Client: The target is a UPF0033 domain-containing protein from Bacillota: MIEVDCLGEICPVPIIRIKENLKSMKSGDSIKVVTDHSCTQQSVMDFFKNKKFKVQCEEVINGVWEITVIKG

The starting binder is: GKEEEVQRILNSIIRELGALRSRGEESAENAGNAIVSVFRSFGYEARAERLSEDKFRLSANGRSVELDVKKSIVEFYRRLYKIIEEVVNQ

Predicted complex (target, then binder):
């Protein structure tokens, strides 16, 4: 499991950083992204649409989200 | 209101720590100093006591919390958010 601190970062930086980590992921692996921008949530959801990944999102404190991407 | 001030303090800290990270200067000492500076800019007493290479104790208006720059990002910000709330709502 990898944690990526994307607080204060805006598109396209967070999705680029996520893509950099994908090649090392095996089935069942997850990456957690922490962001304070809703555009990051949407871009992650869009990128993984129709791929063998599960995407979950939780607001962990007011204005801060943790996005979990799990490889199927 | 007080909820807005909590959010302003949090957002200012996020910005300052993000700037440190982008310059490759993120350390317990620099993070502690940045957070203290933000609290003081909002009129609150604050100090940071370095506990180890990666940990510091943040004290503000009679409240304190230990923070670890190498620990979970979510846990770091949950602890930070809690002390901001406690200080602002006193």
């Amino acid at each position: 499991m990898i944690e990526v601190d994307c607080l204060g970062e805006i598109c396209p930086v967070p999705i680029i950083r996520i893509k950099e980590n994908l090649k090392s992921m095996k089935s069942g692996d997850s990456i957690k992204v922490v962001t304070d921008h809703s555009c990051t949530q949407q871009s992650v959801m869009d990128f993984f649409k129709n791929k063998k990944f599960k995407v979950q999102c939780e607001e962990v404190i007011n204005g801060v989200w943790e996005i979990t991407v799990i490889k199927g | 209101g007080k909820e807005e001030e909590v959010q302003r303090i949090l957002n200012s800290i996020i910005r300052e720590l993000g700037a440190l990270r982008s310059r490759g200067e993120e350390s317990a000492e620099n993070a502690g100093n940045a957070i203290v500076s933000v609290f003081r800019s909002f009129g609150y007493e604050a100090r940071a006591e370095r506990l180890s290479e990666d940990k510091f104790r943040l004290s503000a208006n009679g409240r304190s919390v230990e923070l670890d720059v190498k620990k979970s990002i979510v846990e770091f910000y949950r602890r930070l958010y809690k002390i901001i709330e406690e200080v602002v709502n006193q």

Consultant: Every structure and outcome here reflects a model's prediction, not a laboratory measurement.

Client: Binder G18, in helix 1, makes no steady target contact. What happens to predicted affinity with G18A?

Consultant: It rises. A18 packs against target G8, so the methyl group probably fills a small gap, and alanine also suits a helix better. This mutant becomes the template, the design that further substitutions build on.

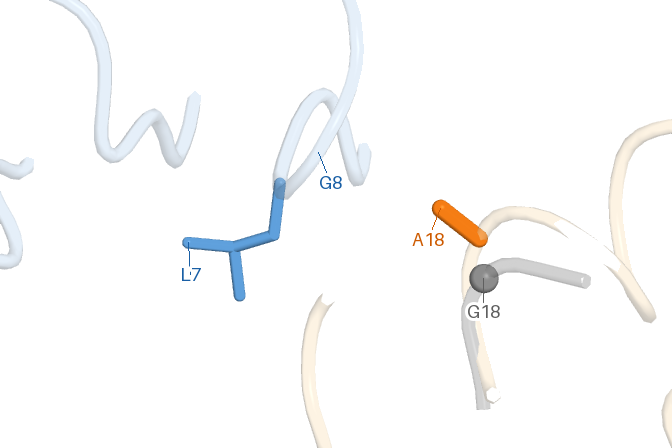
G18A near target L7 and G8, with the old side chain gray, the new one orange and target residues blue. Throughout, dashed lines are the polar contacts of just the one model drawn; a bond that most other predictions lack is treated as absent in the text.

Client: Binder V74, in helix 3, rests against target V60 and E66. Should V74I be considered a gain-of-binding mutant?

Consultant: No, it is predicted to lose binding. I74 trades target E66 for V34, and binder I73 loses contact with target V4. The extra bulk may disturb its neighbour's fit. V74 stays.

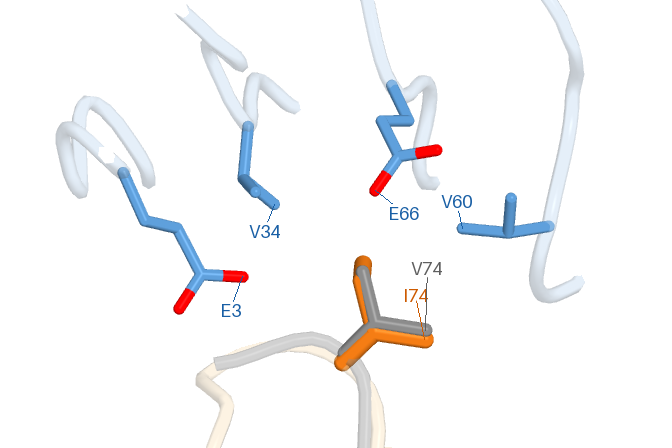
V74I with target E3, V34, V60 and E66.

Client: Binder Y77, in helix 3, lies against target L7. Does Y77W improve binding over the template?

Consultant: No, predicted binding is on a par. W77 keeps the L7 contact and hydrogen-bonds to target D5, but binder S72 loses its hydrogen bond to target E3. Gain and loss may cancel, and the template is unchanged.

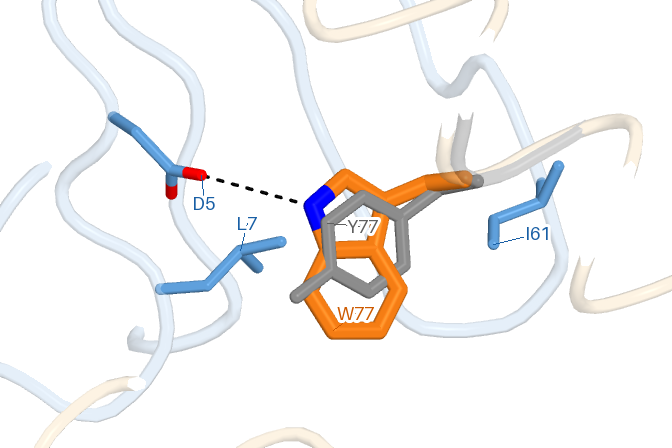
Y77W with target D5, L7 and I61.

Client: Binder I73, in helix 3, packs against target E3, V4, D5 and V34, and its backbone hydrogen-bonds to E3. How does I73N affect the bound state?

Consultant: The modelled bound state is greatly destabilised, with no reliable pose. Asparagine is a polar, poorer filler of this space, which suggests that isoleucine's packing on the target's strands anchors the interface. I73 stays.

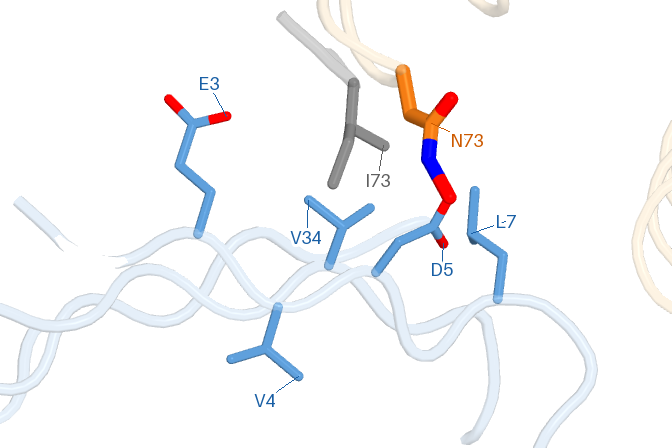
I73N with target E3, V4, D5, L7 and V34.

Client: Binder L10, in helix 1, only grazes target I61, N62 and V64. In what direction, if any, would L10Q move binding?

Consultant: Downward, by prediction. Q10 grazes the same residues, so the contacts do not explain it. A polar amide may simply suit these largely hydrophobic surroundings less well. The template keeps L10.

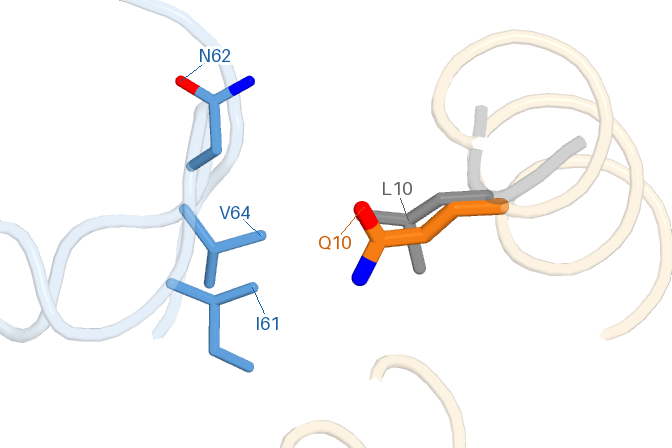
L10Q with target I61, N62 and V64.

Client: The next mutant combines L10F, I73F, Y77L and Y81R. Binder L10 and I73 sit as before, Y77 touches target L7, and Y81, in helix 3, touches target I61. What happens to affinity?

Consultant: Predicted affinity falls sharply, and the model cannot place the binder confidently. Reshaping so much of helix 3's contact face probably spoils the fit, though no single substitution can be blamed. None is kept.

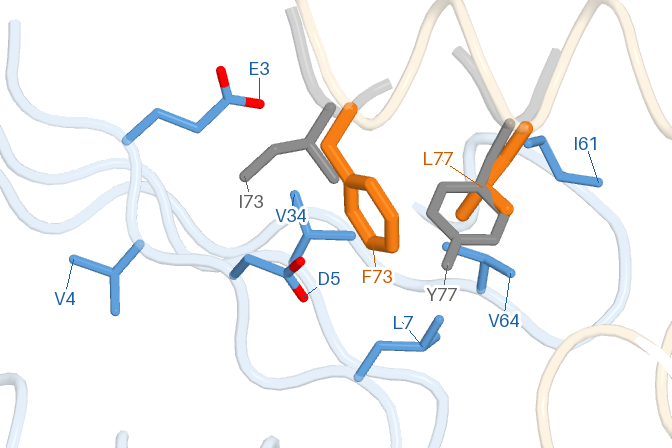
I73F and Y77L with target E3, V4, D5, L7, V34, I61 and V64.

Client: Binder R21, in helix 1, forms salt bridges with target D5 and E9, packs on D5 and hydrogen-bonds to the backbone of target L7, though it lies near the like-charged target R17. Is R21L a gain-of-binding mutant?

Consultant: No, it loses a great deal of predicted binding and has no dependable pose. Leucine offers neither charge nor side-chain hydrogen bonds, which apparently matter far more than any repulsion from R17. R21 stays.

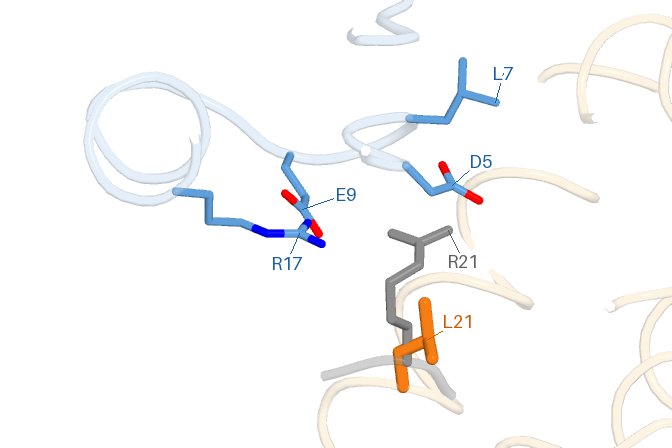
R21L laid onto the template's pose, with target D5, L7, E9 and R17.

Client: Binder S72, in the loop before helix 3, hydrogen-bonds to target E3, I73 lies on the target's strands, and R78 and Y81 rest on target I61. Does combining S72A, I73L, R78M and Y81K improve on the template?

Consultant: No, predicted binding declines steeply, leaving no trustworthy pose. Losing a hydroxyl, an aromatic ring or isoleucine's particular branching could each contribute, but their effects cannot be separated. The template stands.

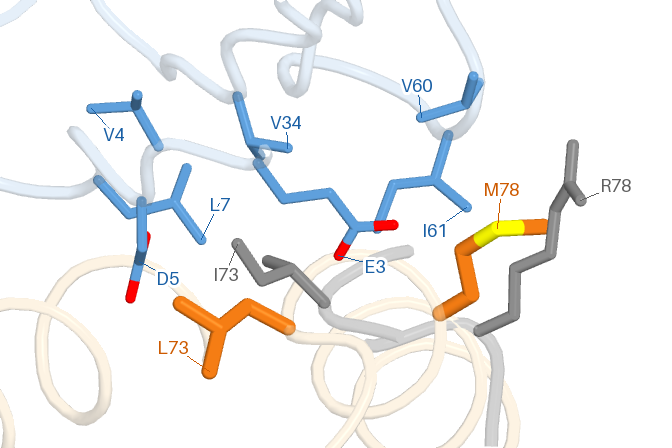
I73L and R78M with target E3, V4, D5, L7, V34, V60 and I61.

Client: Binder N11, in helix 1, and V69, in a loop, have no steady target contacts. I14 packs on target L7 and D36, and Y77 on L7. How would you characterise the impact of N11R, I14G, V69E and Y77W together?

Consultant: The modelled bound state is stabilised. R11 makes a salt bridge with target D36 and hydrogen-bonds to its backbone. G14 only brushes target L7 and G8, W77 packs on D5 and L7 and hydrogen-bonds to D5, and E69 touches D5 despite their like charges. Binder E3 gains a hydrogen bond to target N62, while binder Q7 loses one to N62 and R21 loses its bond to the L7 backbone.

Since Y77W alone is neutral, the new salt bridge is a plausible contributor, perhaps given room by G14, but it is not isolated. This mutant becomes the template.

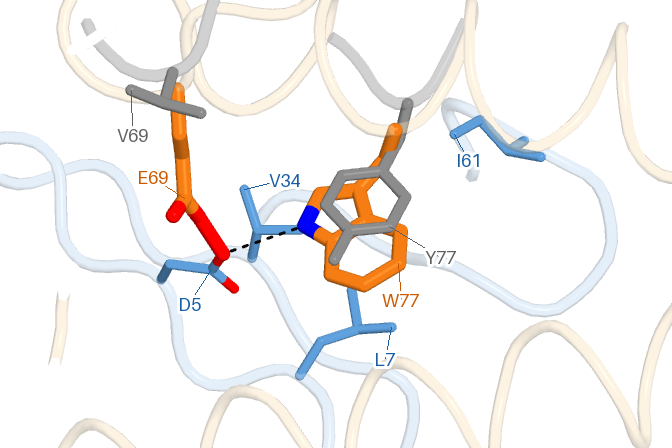
Y77W and V69E with target D5, L7, V34 and I61.

Client: Binder R21 pairs with target D5 and E9, E69 sits against D5, I73 covers its usual patch, and Y81 touches target I61 and N62. Which way would R21M, E69D, I73V and Y81F move binding?

Consultant: Far downward in the prediction, with no convincing pose. Methionine removes the charge at 21, as leucine does, and that may be enough, although the other substitutions could add to the loss. None carries forward.

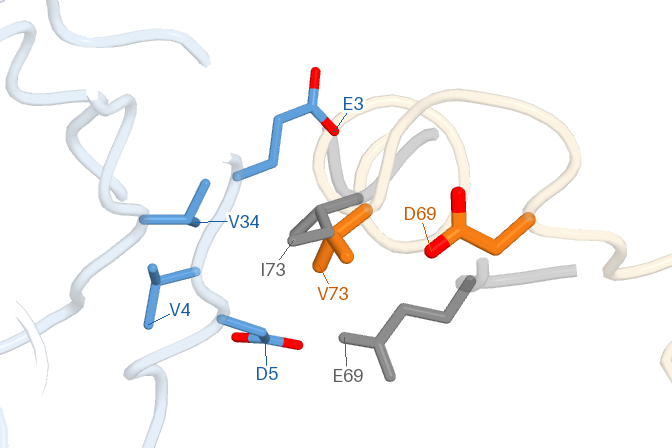
I73V and E69D laid onto the template's pose, with target E3, V4, D5 and V34.

Client: Binder L10 now grazes target L7 and V64. Binder L17 in helix 1, E26 in a loop and S64 in strand 3 make no steady target contact. What happens to affinity with L10F, L17H, E26I and S64V?

Consultant: Predicted affinity rises. F10 packs against target L7 and V64, H17 brushes D5, and I26 and V64 of the binder still make no steady contact. Binder R21 regains its bond to the L7 backbone, Y81 hydrogen-bonds to target N62, and E69 leaves the like-charged D5. The larger ring at 10 may fill space that leucine leaves open, though the credit belongs to the set. This is the new template.

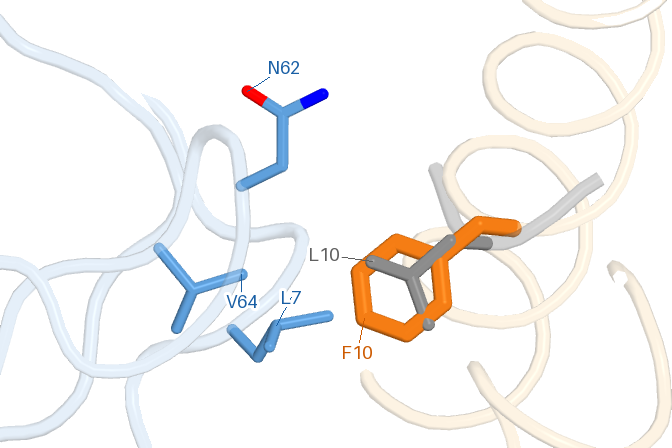
L10F with target L7, N62 and V64.

Client: Binder R15, in helix 1, makes only glancing contact with target G8. Should R15F count as a gain-of-binding mutant?

Consultant: No, it is expected to lose binding. F15 finds no more to touch, and binder E69 is again close to target D5. That repulsion, or losing a positive charge near an acidic surface, might matter, but the contacts give no clear answer. R15 stays.

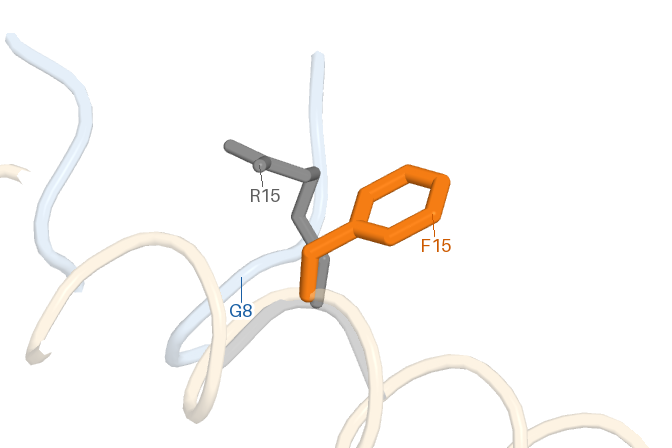
R15F beside target G8.

Client: Binder Q7, in helix 1, hydrogen-bonds to the backbone of target N62. F10 packs on target L7 and V64, R11 pairs with D36, and I73 sits as before. Does Q7H, F10L, R11I and I73V together improve binding?

Consultant: No, predicted binding declines greatly. H7 and L10 barely reach the target, I11 touches D36 without a salt bridge, and V73 misses target V4. Binder R21 and Y81 also lose hydrogen bonds to target L7 and N62. New contacts elsewhere, including binder S72's bond to target E3, apparently cannot compensate. The template stands.

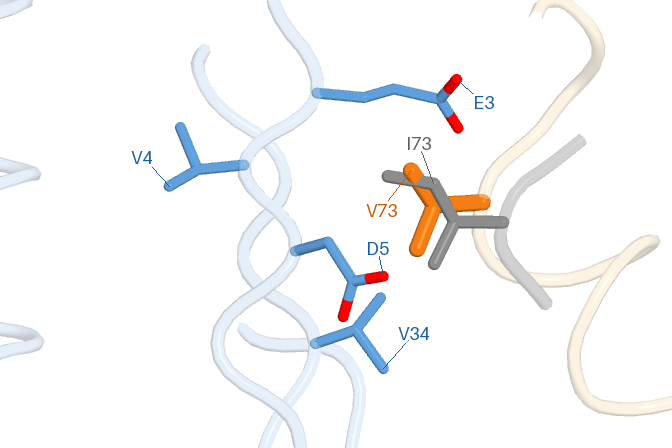
I73V with target E3, V4, D5 and V34.

Client: Binder G14 skims target L7 and G8, R21 bonds to D5, L7 and E9, S22 has no steady contact, and W77 engages D5 and L7. What do G14L, R21K, S22K and W77Y do to the bound state?

Consultant: They strongly destabilise it in the model. L14 packs on target L7 and D36, but K21 keeps only the D5 salt bridge, Y77 lacks the D5 hydrogen bond, and K22 makes no steady contact. Binder F10 shifts from target L7 to I61. Lysine probably cannot reproduce arginine's spread of hydrogen bonds, though crowding at 14 could also contribute. None is kept.

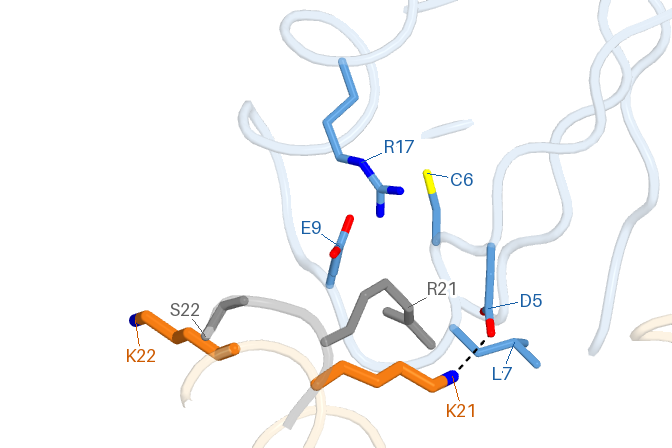
R21K and S22K with target D5, C6, L7, E9 and R17.

Client: Binder H17 brushes target D5, I73 and W77 sit as before, and Y81 packs on target I61 and hydrogen-bonds to N62. In what direction would H17K, I73N, W77M and Y81Q move binding?

Consultant: Steeply downward, by prediction. K17 gains a salt bridge with target D5, and M77 packs on L7 and V34. However, N73 no longer packs on E3 or V4, M77 has no bond to D5, and binder Q81 and Q7 make none to N62. I73N is very damaging alone, so it is a likely contributor. The template is unchanged.

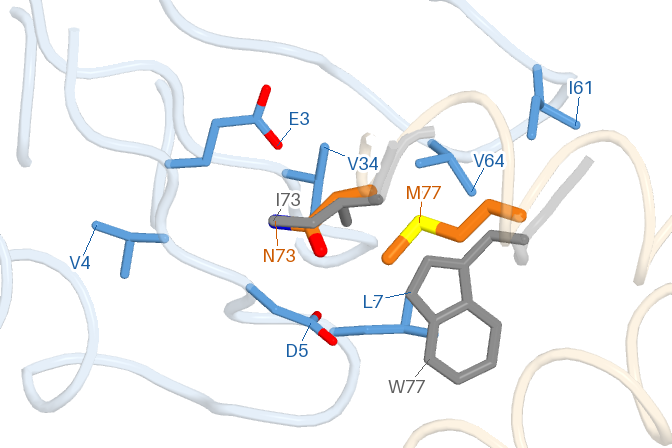
I73N and W77M with target E3, V4, D5, L7, V34, I61 and V64.

Client: Binder Q7 bonds to target N62, R11 pairs with D36, A18 rests on G8, and I73 covers the strands. What happens to affinity with Q7M, R11K, A18L and I73G?

Consultant: Predicted affinity falls heavily, and no pose emerges with confidence. Glycine removes the packing side chain at 73, and leucine may be too large against target G8, but neither is isolated here. None is kept.

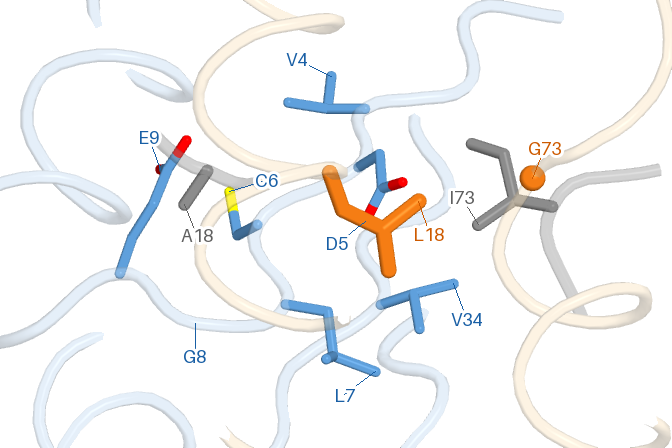
I73G and A18L laid onto the template's pose, with target V4, D5, C6, L7, G8, E9 and V34.

Client: Which design is best overall?

Consultant: The current template, carrying L10F, N11R, I14G, L17H, G18A, E26I, S64V, V69E and Y77W. It has a confidently modelled interface and is predicted to bind far better than the start.

Its sequence is: GKEEEVQRIFRSIGREHAALRSRGEISAENAGNAIVSVFRSFGYEARAERLSEDKFRLSANGRVVELDEKKSIVEFWRRLYKIIEEVVNQ

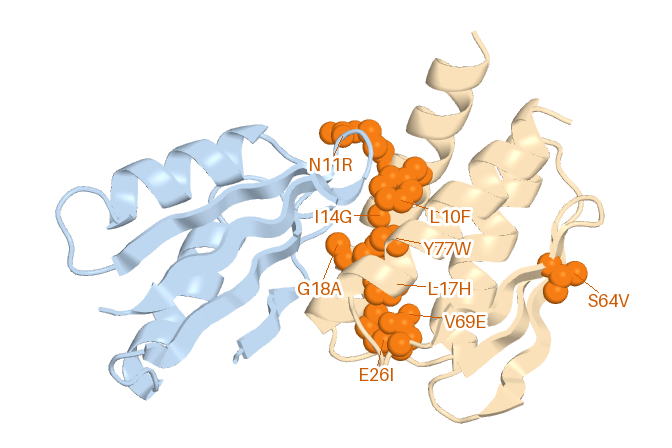
The final complex, with the target pale blue, the binder pale orange and side chains that differ from the start as orange spheres.

Client: What does this target want from a binder?

Consultant: The predictions most clearly favor isoleucine at binder position 73, packed on target E3, V4, D5 and V34, and arginine at 21, reaching D5, E9 and the nearby backbone. They also favor a small alanine at 18 against target G8, valine at 74 against V60, and an aromatic residue at 77 against L7.

With support mainly from combined substitutions, they favor phenylalanine at 10 against target L7 and V64, arginine at 11 against D36, and keeping binder Q7, R78 and Y81 along the target's V60 to N62 stretch.

They argue against replacing I73 or R21, even with similar residues, and against glutamine at 10, isoleucine at 74 or phenylalanine at 15.